Redesigning a nanobody against the pyocin activator protein PrtN

Target, PrtN from *Colwellia psychrerythraea* (possibly one domain of it): MSLCDWLMHMSELSSNSLIEKLTNDLFHELLTLHGPMMTGIPLYQALGYQTSDSFRQAIYKQTIPITVFSISKRRGKFALTKDVATWIALQRCDQTCVSIKEE
Starting binder, a nanobody: QVQLVESGGGLVQVGGSLRLSCVVSGSVRSLSWIGWYRQAPGKRREMVADIVLESNIVYAGSVKGRFTISRDNAKKTSYLQMNNVKPEDTGVYYCRLTRSRAYWGQGTQVTVSS

The binding effects reported here come from structure-based prediction, as do the structures; nothing was measured. Residues are numbered sequentially along each chain.

The site on the target combines helical surface with one loop. The helices supply a greasy strip (Ile19, Thr86, Trp87, Leu90) edged by acidic and polar residues (Glu12, Asn16, Glu20, Asp94). The loop runs from Gln62 to Thr67 and offers exposed backbone.

In the starting binder, Trp33 of CDR1 packed on the target's Ile66, Asp83, Thr86 and Trp87. In CDR2, Leu53 lay against Ile19, Glu20 and Thr86, while Glu54 touched Asn16 but sat near the like-charged Glu20. CDR3 did the most: the side chains of Arg96 and Thr98 hydrogen-bonded to loop backbone, Arg99 used its own backbone to reach Trp87 and Gln91 and its side chain to form a salt bridge with Asp94, Arg101 packed on Thr63, and Ala102 paired backbone to backbone with Thr63. Framework Trp104 hydrogen-bonded to the backbone of Gln62.

Trial 1. The edits were Arg29 to Lys, Arg101 to Tyr and Ala102 to Tyr, made on the starting binder. Arg29 only grazed the target's Met8; Arg101 and Ala102 both met Thr63, the latter through backbone. Against the target, the triple variant was predicted to perform far worse than the baseline, which stayed as it was. The model gave no reliable placement, so new contacts cannot be read. One inference is that a bulky Tyr102 fits poorly where a small Ala sat close to the loop.

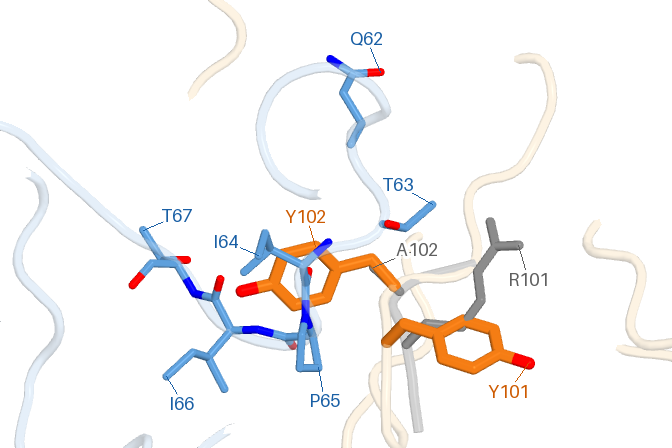
Arg101 to Tyr and Ala102 to Tyr, new side chains in orange and old in gray, laid onto the earlier design's pose beside target residues Gln62 to Thr67 in blue. Here and below, any dashes link polar atoms that lie close in one sampled model; the text follows the consensus of the predictions, so the two can differ.

Trial 2. The edits were Ser30 to Arg in CDR1 and Arg99 to Lys in CDR3. Ser30 had no steady contact; Arg99 held Trp87 and Gln91 through backbone and Asp94 through charge. The pair is worth a look, because it was predicted to improve binding to the target, and it became the new baseline. Lys99 kept all of Arg99's contacts, Arg30 lightly touched Cys93, and Arg96 gained a hydrogen bond to Thr67. Added positive charge near an acidic surface may have helped, though the contacts show little of it.

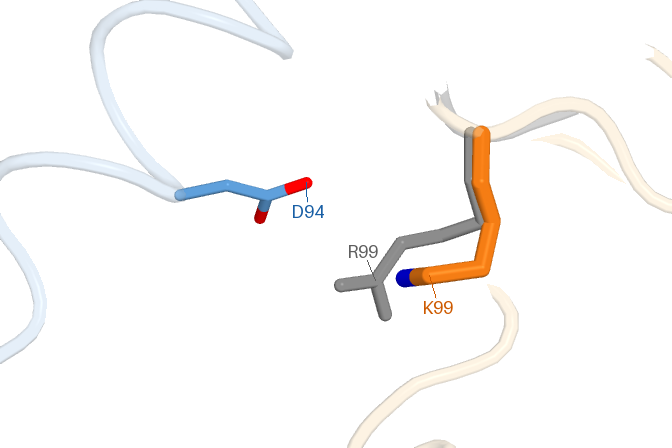
Arg99 to Lys, with the target's Asp94.

Trial 3. The edits were Leu53 to Gly and Arg101 to Gly. Leu53 packed on Ile19 and Thr86, Arg101 on Thr63. Predicted affinity for the target after this pair: greatly reduced. The baseline was kept. No trustworthy pose emerged. Both edits removed a whole side chain from the interface, a likely cost, but the trial cannot say which loss mattered.

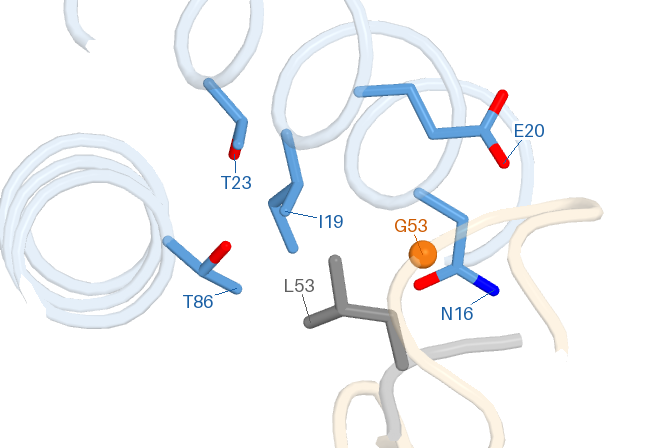
Leu53 to Gly, with the target's Asn16, Ile19, Glu20, Thr23 and Thr86.

Trial 4. The edits were Arg96 to His and Lys99 to Ser. Arg96 hydrogen-bonded to Thr67; Lys99 combined backbone bonds to Trp87 and Gln91 with a salt bridge to Asp94. Swap in His96 and Ser99 and the binder ended up, by prediction, far weaker, so the baseline did not move. Its placement was too uncertain to read. Ser99 is uncharged and cannot form a salt bridge with Asp94, which probably contributed.

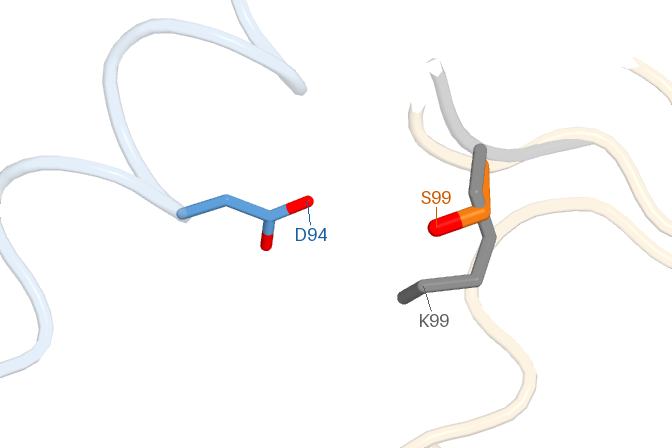
Lys99 to Ser, laid onto the earlier design's pose, with the target's Asp94.

Trial 5. The edits were Thr98 to Gly and Lys99 to Arg. Thr98 packed on Pro65 and its side chain hydrogen-bonded to that residue's backbone; Lys99 had the contacts just described. Against the target, the double variant was predicted to perform far worse than the baseline, which was retained. The interface could not be modelled with confidence. Gly98 has no side chain to rest on Pro65, a plausible cost, whereas Arg99 preserves the charge.

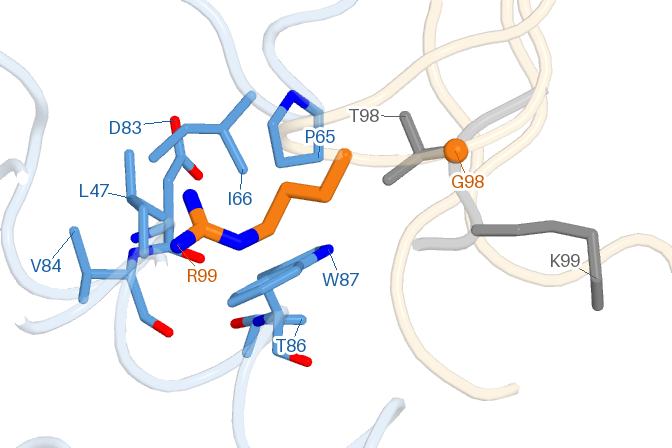
Thr98 to Gly and Lys99 to Arg, laid onto the earlier design's pose, with target residues including Pro65, Asp83 and Trp87.

Trial 6. The edits were Ser55 to Gly in CDR2 and Arg101 to Ser in CDR3. Ser55 made slight contact with Glu20; Arg101 packed on Thr63. The pair is worth a look, because it was predicted to impair binding to the target, plainly rather than drastically. The baseline stood. Gly55 lost its slight contact, Ser101 still packed on Thr63, and Arg96 lost its bond to Thr67. Ser101 is shorter and uncharged, which may have weakened the loop's hold.

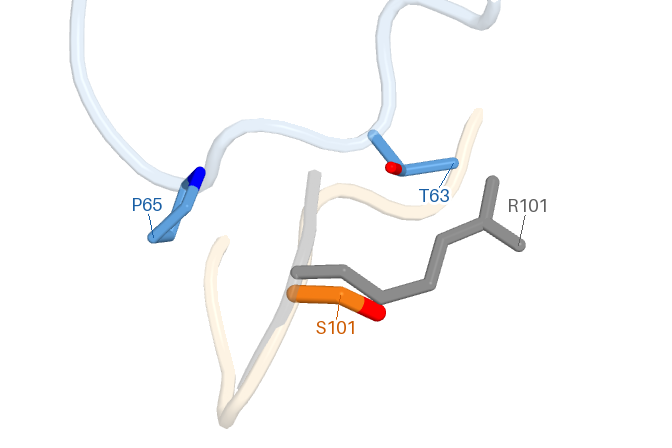
Arg101 to Ser, with the target's Thr63 and Pro65.

Trial 7. The edits were Leu53 to Arg and Arg101 to His. Leu53 packed on Ile19 and Thr86, Arg101 on Thr63. Predicted affinity for the target after this pair: reduced. The baseline was unchanged. Arg53 kept Ile19 but lost Thr86; His101 still packed on Thr63, and Ala102 now did too. A charged side chain is probably a poorer partner for Ile19 than Leu.

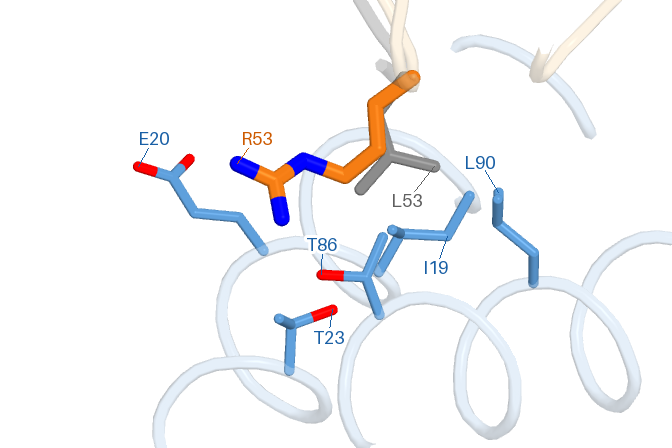
Leu53 to Arg, with the target's Ile19, Glu20, Thr23, Thr86 and Leu90.

Trial 8. The edits were Ser32 to Tyr in CDR1 and Ser100 to Asp in CDR3. Ser32 packed on Leu90; Ser100 lightly touched Pro65, Trp87 and Gln91. Swap in Tyr32 and Asp100 and the binder ended up, by prediction, a stronger one, and the baseline moved to it. Tyr32 packed on Ile19, Leu90 and Asp94, Asp100 kept the same light contacts, and Ala102 packed on Thr63. The larger aromatic side chain at 32 likely covers more of the greasy strip.

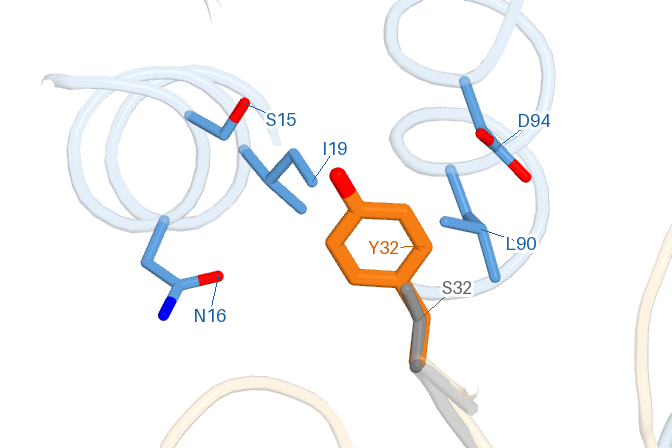
Ser32 to Tyr, with the target's Ser15, Asn16, Ile19, Leu90 and Asp94.

Trial 9. The edits were again Thr98 to Gly and Lys99 to Arg, now on the newer baseline. Thr98 still held Pro65; Lys99 kept its backbone bonds to Trp87 and Gln91 but no longer its salt bridge. Against the target, this variant was predicted to perform far worse than the baseline, which remained. Again no dependable pose resulted. The missing side chain at 98 remains a reasonable suspect, but the pair was never split.

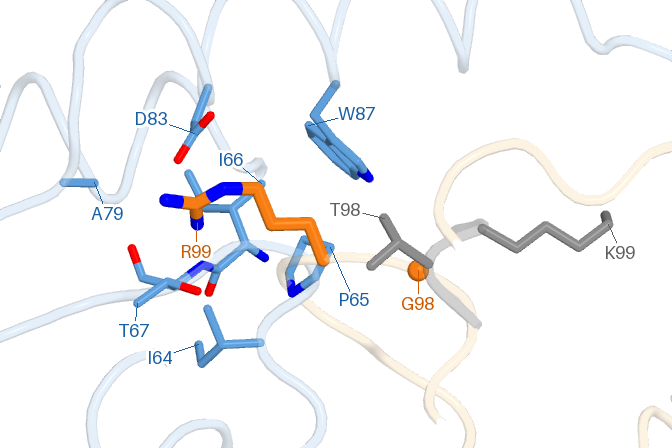
Thr98 to Gly and Lys99 to Arg, laid onto the earlier design's pose, with target residues including Ile64, Pro65, Asp83 and Trp87.

Trial 10. The edits were Trp33 to Gln, Leu53 to Tyr and Arg96 to Tyr. Trp33 packed on Ile66, Asp83, Thr86, Trp87 and Leu90; Leu53 on Ile19 and Thr86; Arg96's side chain bonded to the backbone of Ile64 and Pro65. The trio is worth a look, because it was predicted to impair binding to the target severely. The baseline held. The new contacts could not be resolved. Gln33 puts a polar chain where a large aromatic one met greasy residues, a likely part of the loss.

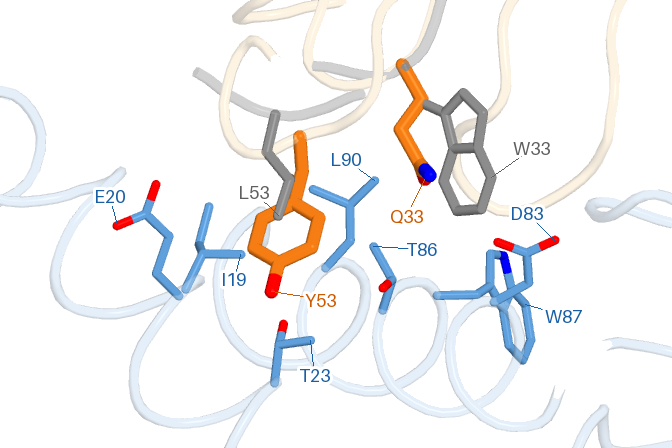
Trp33 to Gln and Leu53 to Tyr, laid onto the earlier design's pose, with target residues including Ile19, Asp83, Thr86 and Trp87.

Trial 11. The edits were Leu53 to Gly, Glu54 to Asp and Thr98 to Val. Leu53 packed on Ile19 and Thr86, Glu54 sat near like-charged Glu20, and Thr98 packed on and bonded to Pro65. Predicted affinity for the target after this trio: improved. It became the baseline. Gly53 made no steady contact and Val98 only light ones, with Pro65, Trp87 and Leu90. Asp54 packed on and hydrogen-bonded to Asn16. Arg30 exchanged a salt bridge with Glu12 for one with Asp94 and bonded to Ser15. The new polar contacts may outweigh those lost.

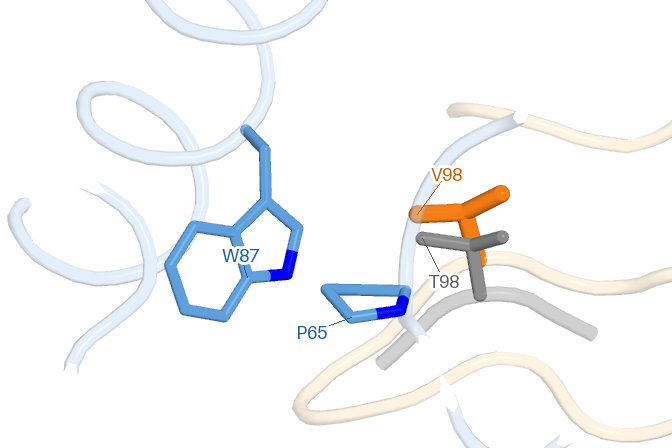
Thr98 to Val, with the target's Pro65 and Trp87.

Trial 12. The edits were Arg29 to Gln, Lys99 to Tyr and Asp100 to Leu. Arg29 packed on Met8, Lys99 held Trp87 and Gln91 through backbone, and Asp100 made light contacts with Pro65, Trp87 and Gln91. Swap in all three and the binder ended up, by prediction, far weaker; the baseline stayed. The pose was unreliable. Each edit removed a charge, which may matter beside so polar a rim, but their shares are unknown.

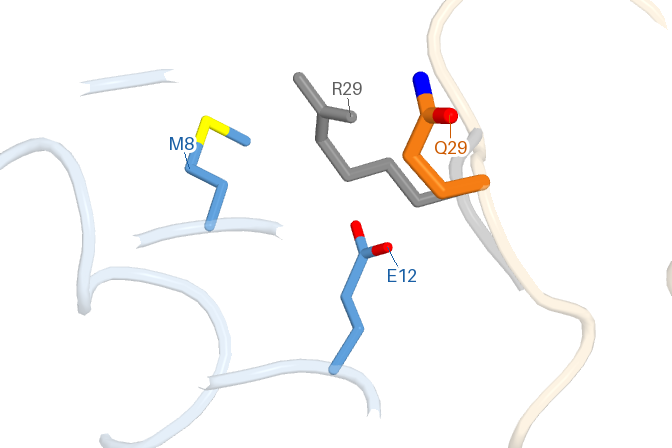
Arg29 to Gln, laid onto the earlier design's pose, with the target's Met8 and Glu12.

Trial 13. The edits were Tyr32 to Leu and Lys99 to Arg. Tyr32 packed on Asn16, Ile19 and Leu90; Lys99 had its backbone bonds to Trp87 and Gln91. Against the target, the double variant was predicted to perform far worse than the baseline, which was kept. Leu32 packed on Leu90 and Asp94 but lost Asn16 and Ile19. Arg99 gained a salt bridge with Asp94 while Arg30 lost its own, and the bonds from Asp54 to Asn16 and Arg96 to Thr67 disappeared. The smaller, non-aromatic Leu probably covers the helices less well.

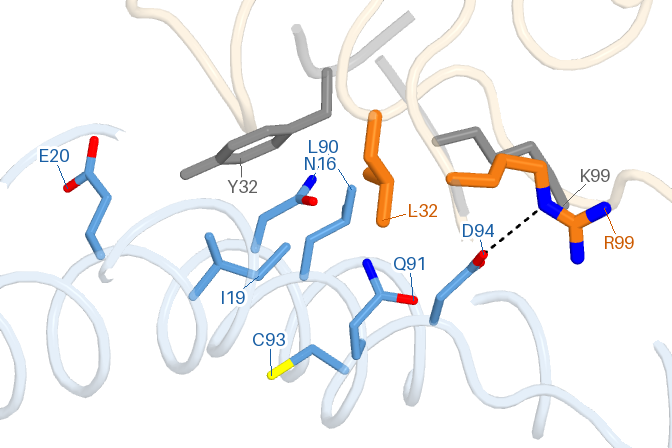
Tyr32 to Leu and Lys99 to Arg, with target residues including Asn16, Ile19, Leu90 and Asp94.

Trial 14. The edits were Val52 to Ile, Val98 to Asn and Asp100 to Ser. All three old residues made only light contacts: Val52 with Thr86, Val98 with Pro65, Trp87 and Leu90, and Asp100 with Pro65, Trp87 and Gln91. The trio is worth a look, because it was predicted to impair binding to the target severely. The baseline did not change. No firm placement was obtained. Asn98 is strongly polar beside largely greasy neighbours, a possible cause.

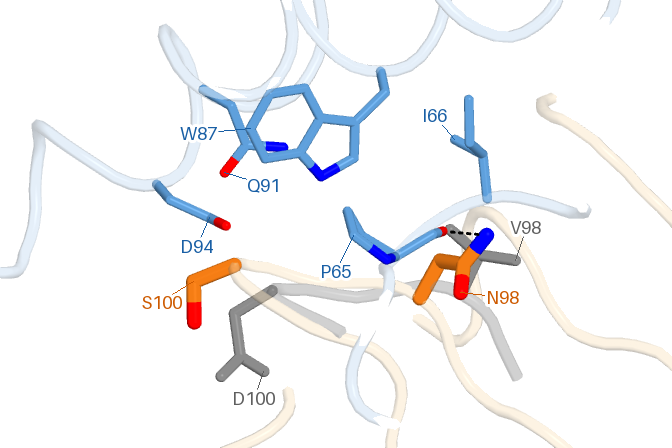
Val98 to Asn and Asp100 to Ser, with the target's Pro65, Ile66, Trp87, Gln91 and Asp94.

Trial 15. The edits were Asp54 to Val, Arg96 to Tyr and Val98 to Trp. Asp54 packed on and bonded to Asn16, Arg96 bonded to Thr67, and Val98 made light contacts with Pro65, Trp87 and Leu90. Predicted affinity for the target after this trio: greatly reduced. The baseline survived. The model could not settle on a pose. Val54's side chain cannot hydrogen-bond to Asn16, a probable contributor.

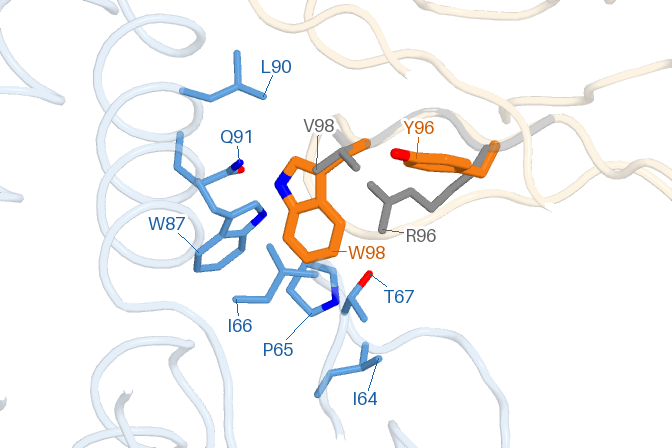
Arg96 to Tyr and Val98 to Trp, laid onto the earlier design's pose, with target residues including Ile64, Pro65, Thr67 and Trp87.

Trial 16. The edits were Asp54 to Glu, Val98 to Thr and Asp100 to Ser. The old residues had the contacts given in the last two trials. Swap in all three and the binder ended up, by prediction, weaker, though not drastically; the baseline stayed. Glu54 still packed on and bonded to Asn16, Thr98 regained its contacts with Pro65, Ser100 matched Asp100, and Lys99 gained a salt bridge with Asp94. Arg96 lost its bond to Thr67 and Ala102 its packing on Pro65. These mixed changes do not clearly explain the result.

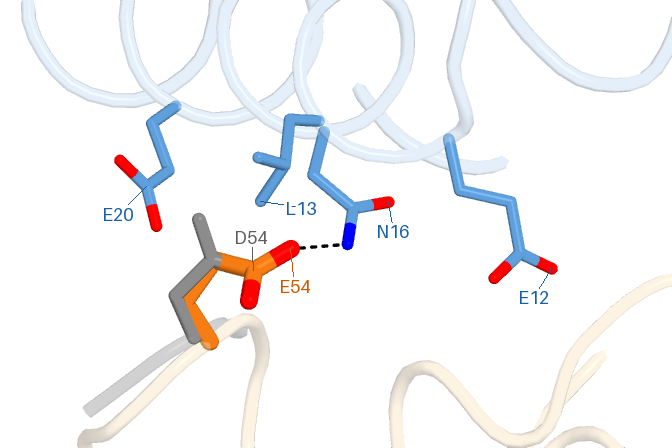
Asp54 to Glu, with the target's Glu12, Leu13, Asn16 and Glu20.

Trial 17. The edits were Asp100 to Val and Arg101 to Gln. Asp100 lightly touched Pro65, Trp87 and Gln91; Arg101 packed on Thr63. Against the target, the double variant was predicted to perform far worse than the baseline, which therefore stood. Yet Val100 gained a backbone bond to Trp87, Gln101 still packed on Thr63, Arg45 bonded to Gln62, and Lys99 formed a salt bridge with Asp94. The contacts do not explain the drop.

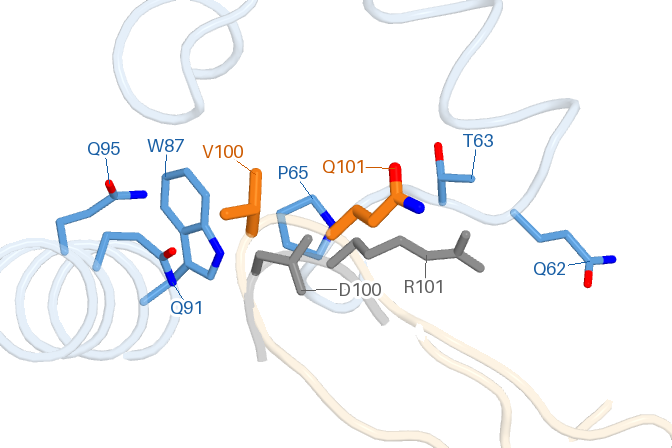
Asp100 to Val and Arg101 to Gln, with target residues including Gln62, Thr63, Trp87 and Gln91.

The overall best was the variant from trial 11, predicted to bind far better than the starting design, with moderate confidence in its interface.

Final binder: QVQLVESGGGLVQVGGSLRLSCVVSGSVRRLYWIGWYRQAPGKRREMVADIVGDSNIVYAGSVKGRFTISRDNAKKTSYLQMNNVKPEDTGVYYCRLVKDRAYWGQGTQVTVSS

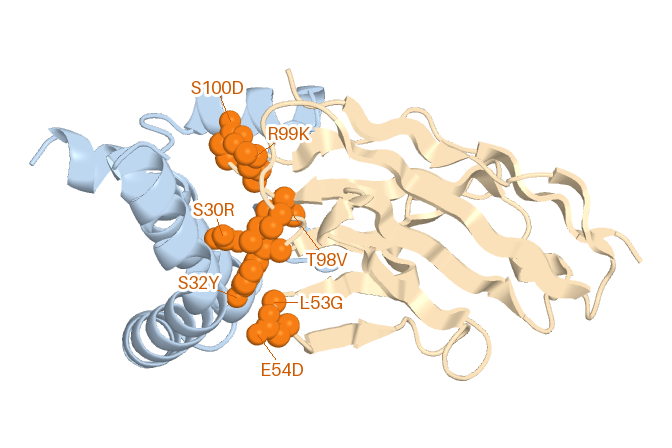
The whole final complex, target in pale blue and binder in pale orange, with side chains that differ from the start shown as orange spheres.

What this target wants from a binder, as far as the predictions go, is an aromatic centre with charged and polar contacts around it. They favor Trp33 over the groove formed by Ile66, Thr86 and Trp87, and Tyr32 against Asn16, Ile19 and Leu90; a polar residue at 33 or a smaller aliphatic one at 32 came with large losses. At 30, Arg is favored, since it can reach Ser15, Asn16 and Asp94. At 54, a short acidic Asp suits Asn16; Val there accompanied a large loss, Glu a milder one.

In CDR3, the predictions favor keeping Arg96 for the Ile64 to Thr67 loop, Lys99 beside Trp87, Gln91 and Asp94, and Arg101 on Thr63. Every replacement tried at these positions in the improved designs fared worse, even Arg at 99. A small Ala102 suits the backbone pairing with Thr63. Position 98 favored a modest Val; Gly, Asn and Trp all went with large losses. Asp is preferred at 100, for reasons the contacts leave unclear. Position 53 needs no large side chain: Gly was accepted in the best design, though it failed in other company.

Edits always came in groups, so these preferences belong to combinations first and to single residues only tentatively. The predictions advise against stripping charge from the rim, putting polar groups in the greasy centre, or adding bulk where CDR3 lies close to the loop.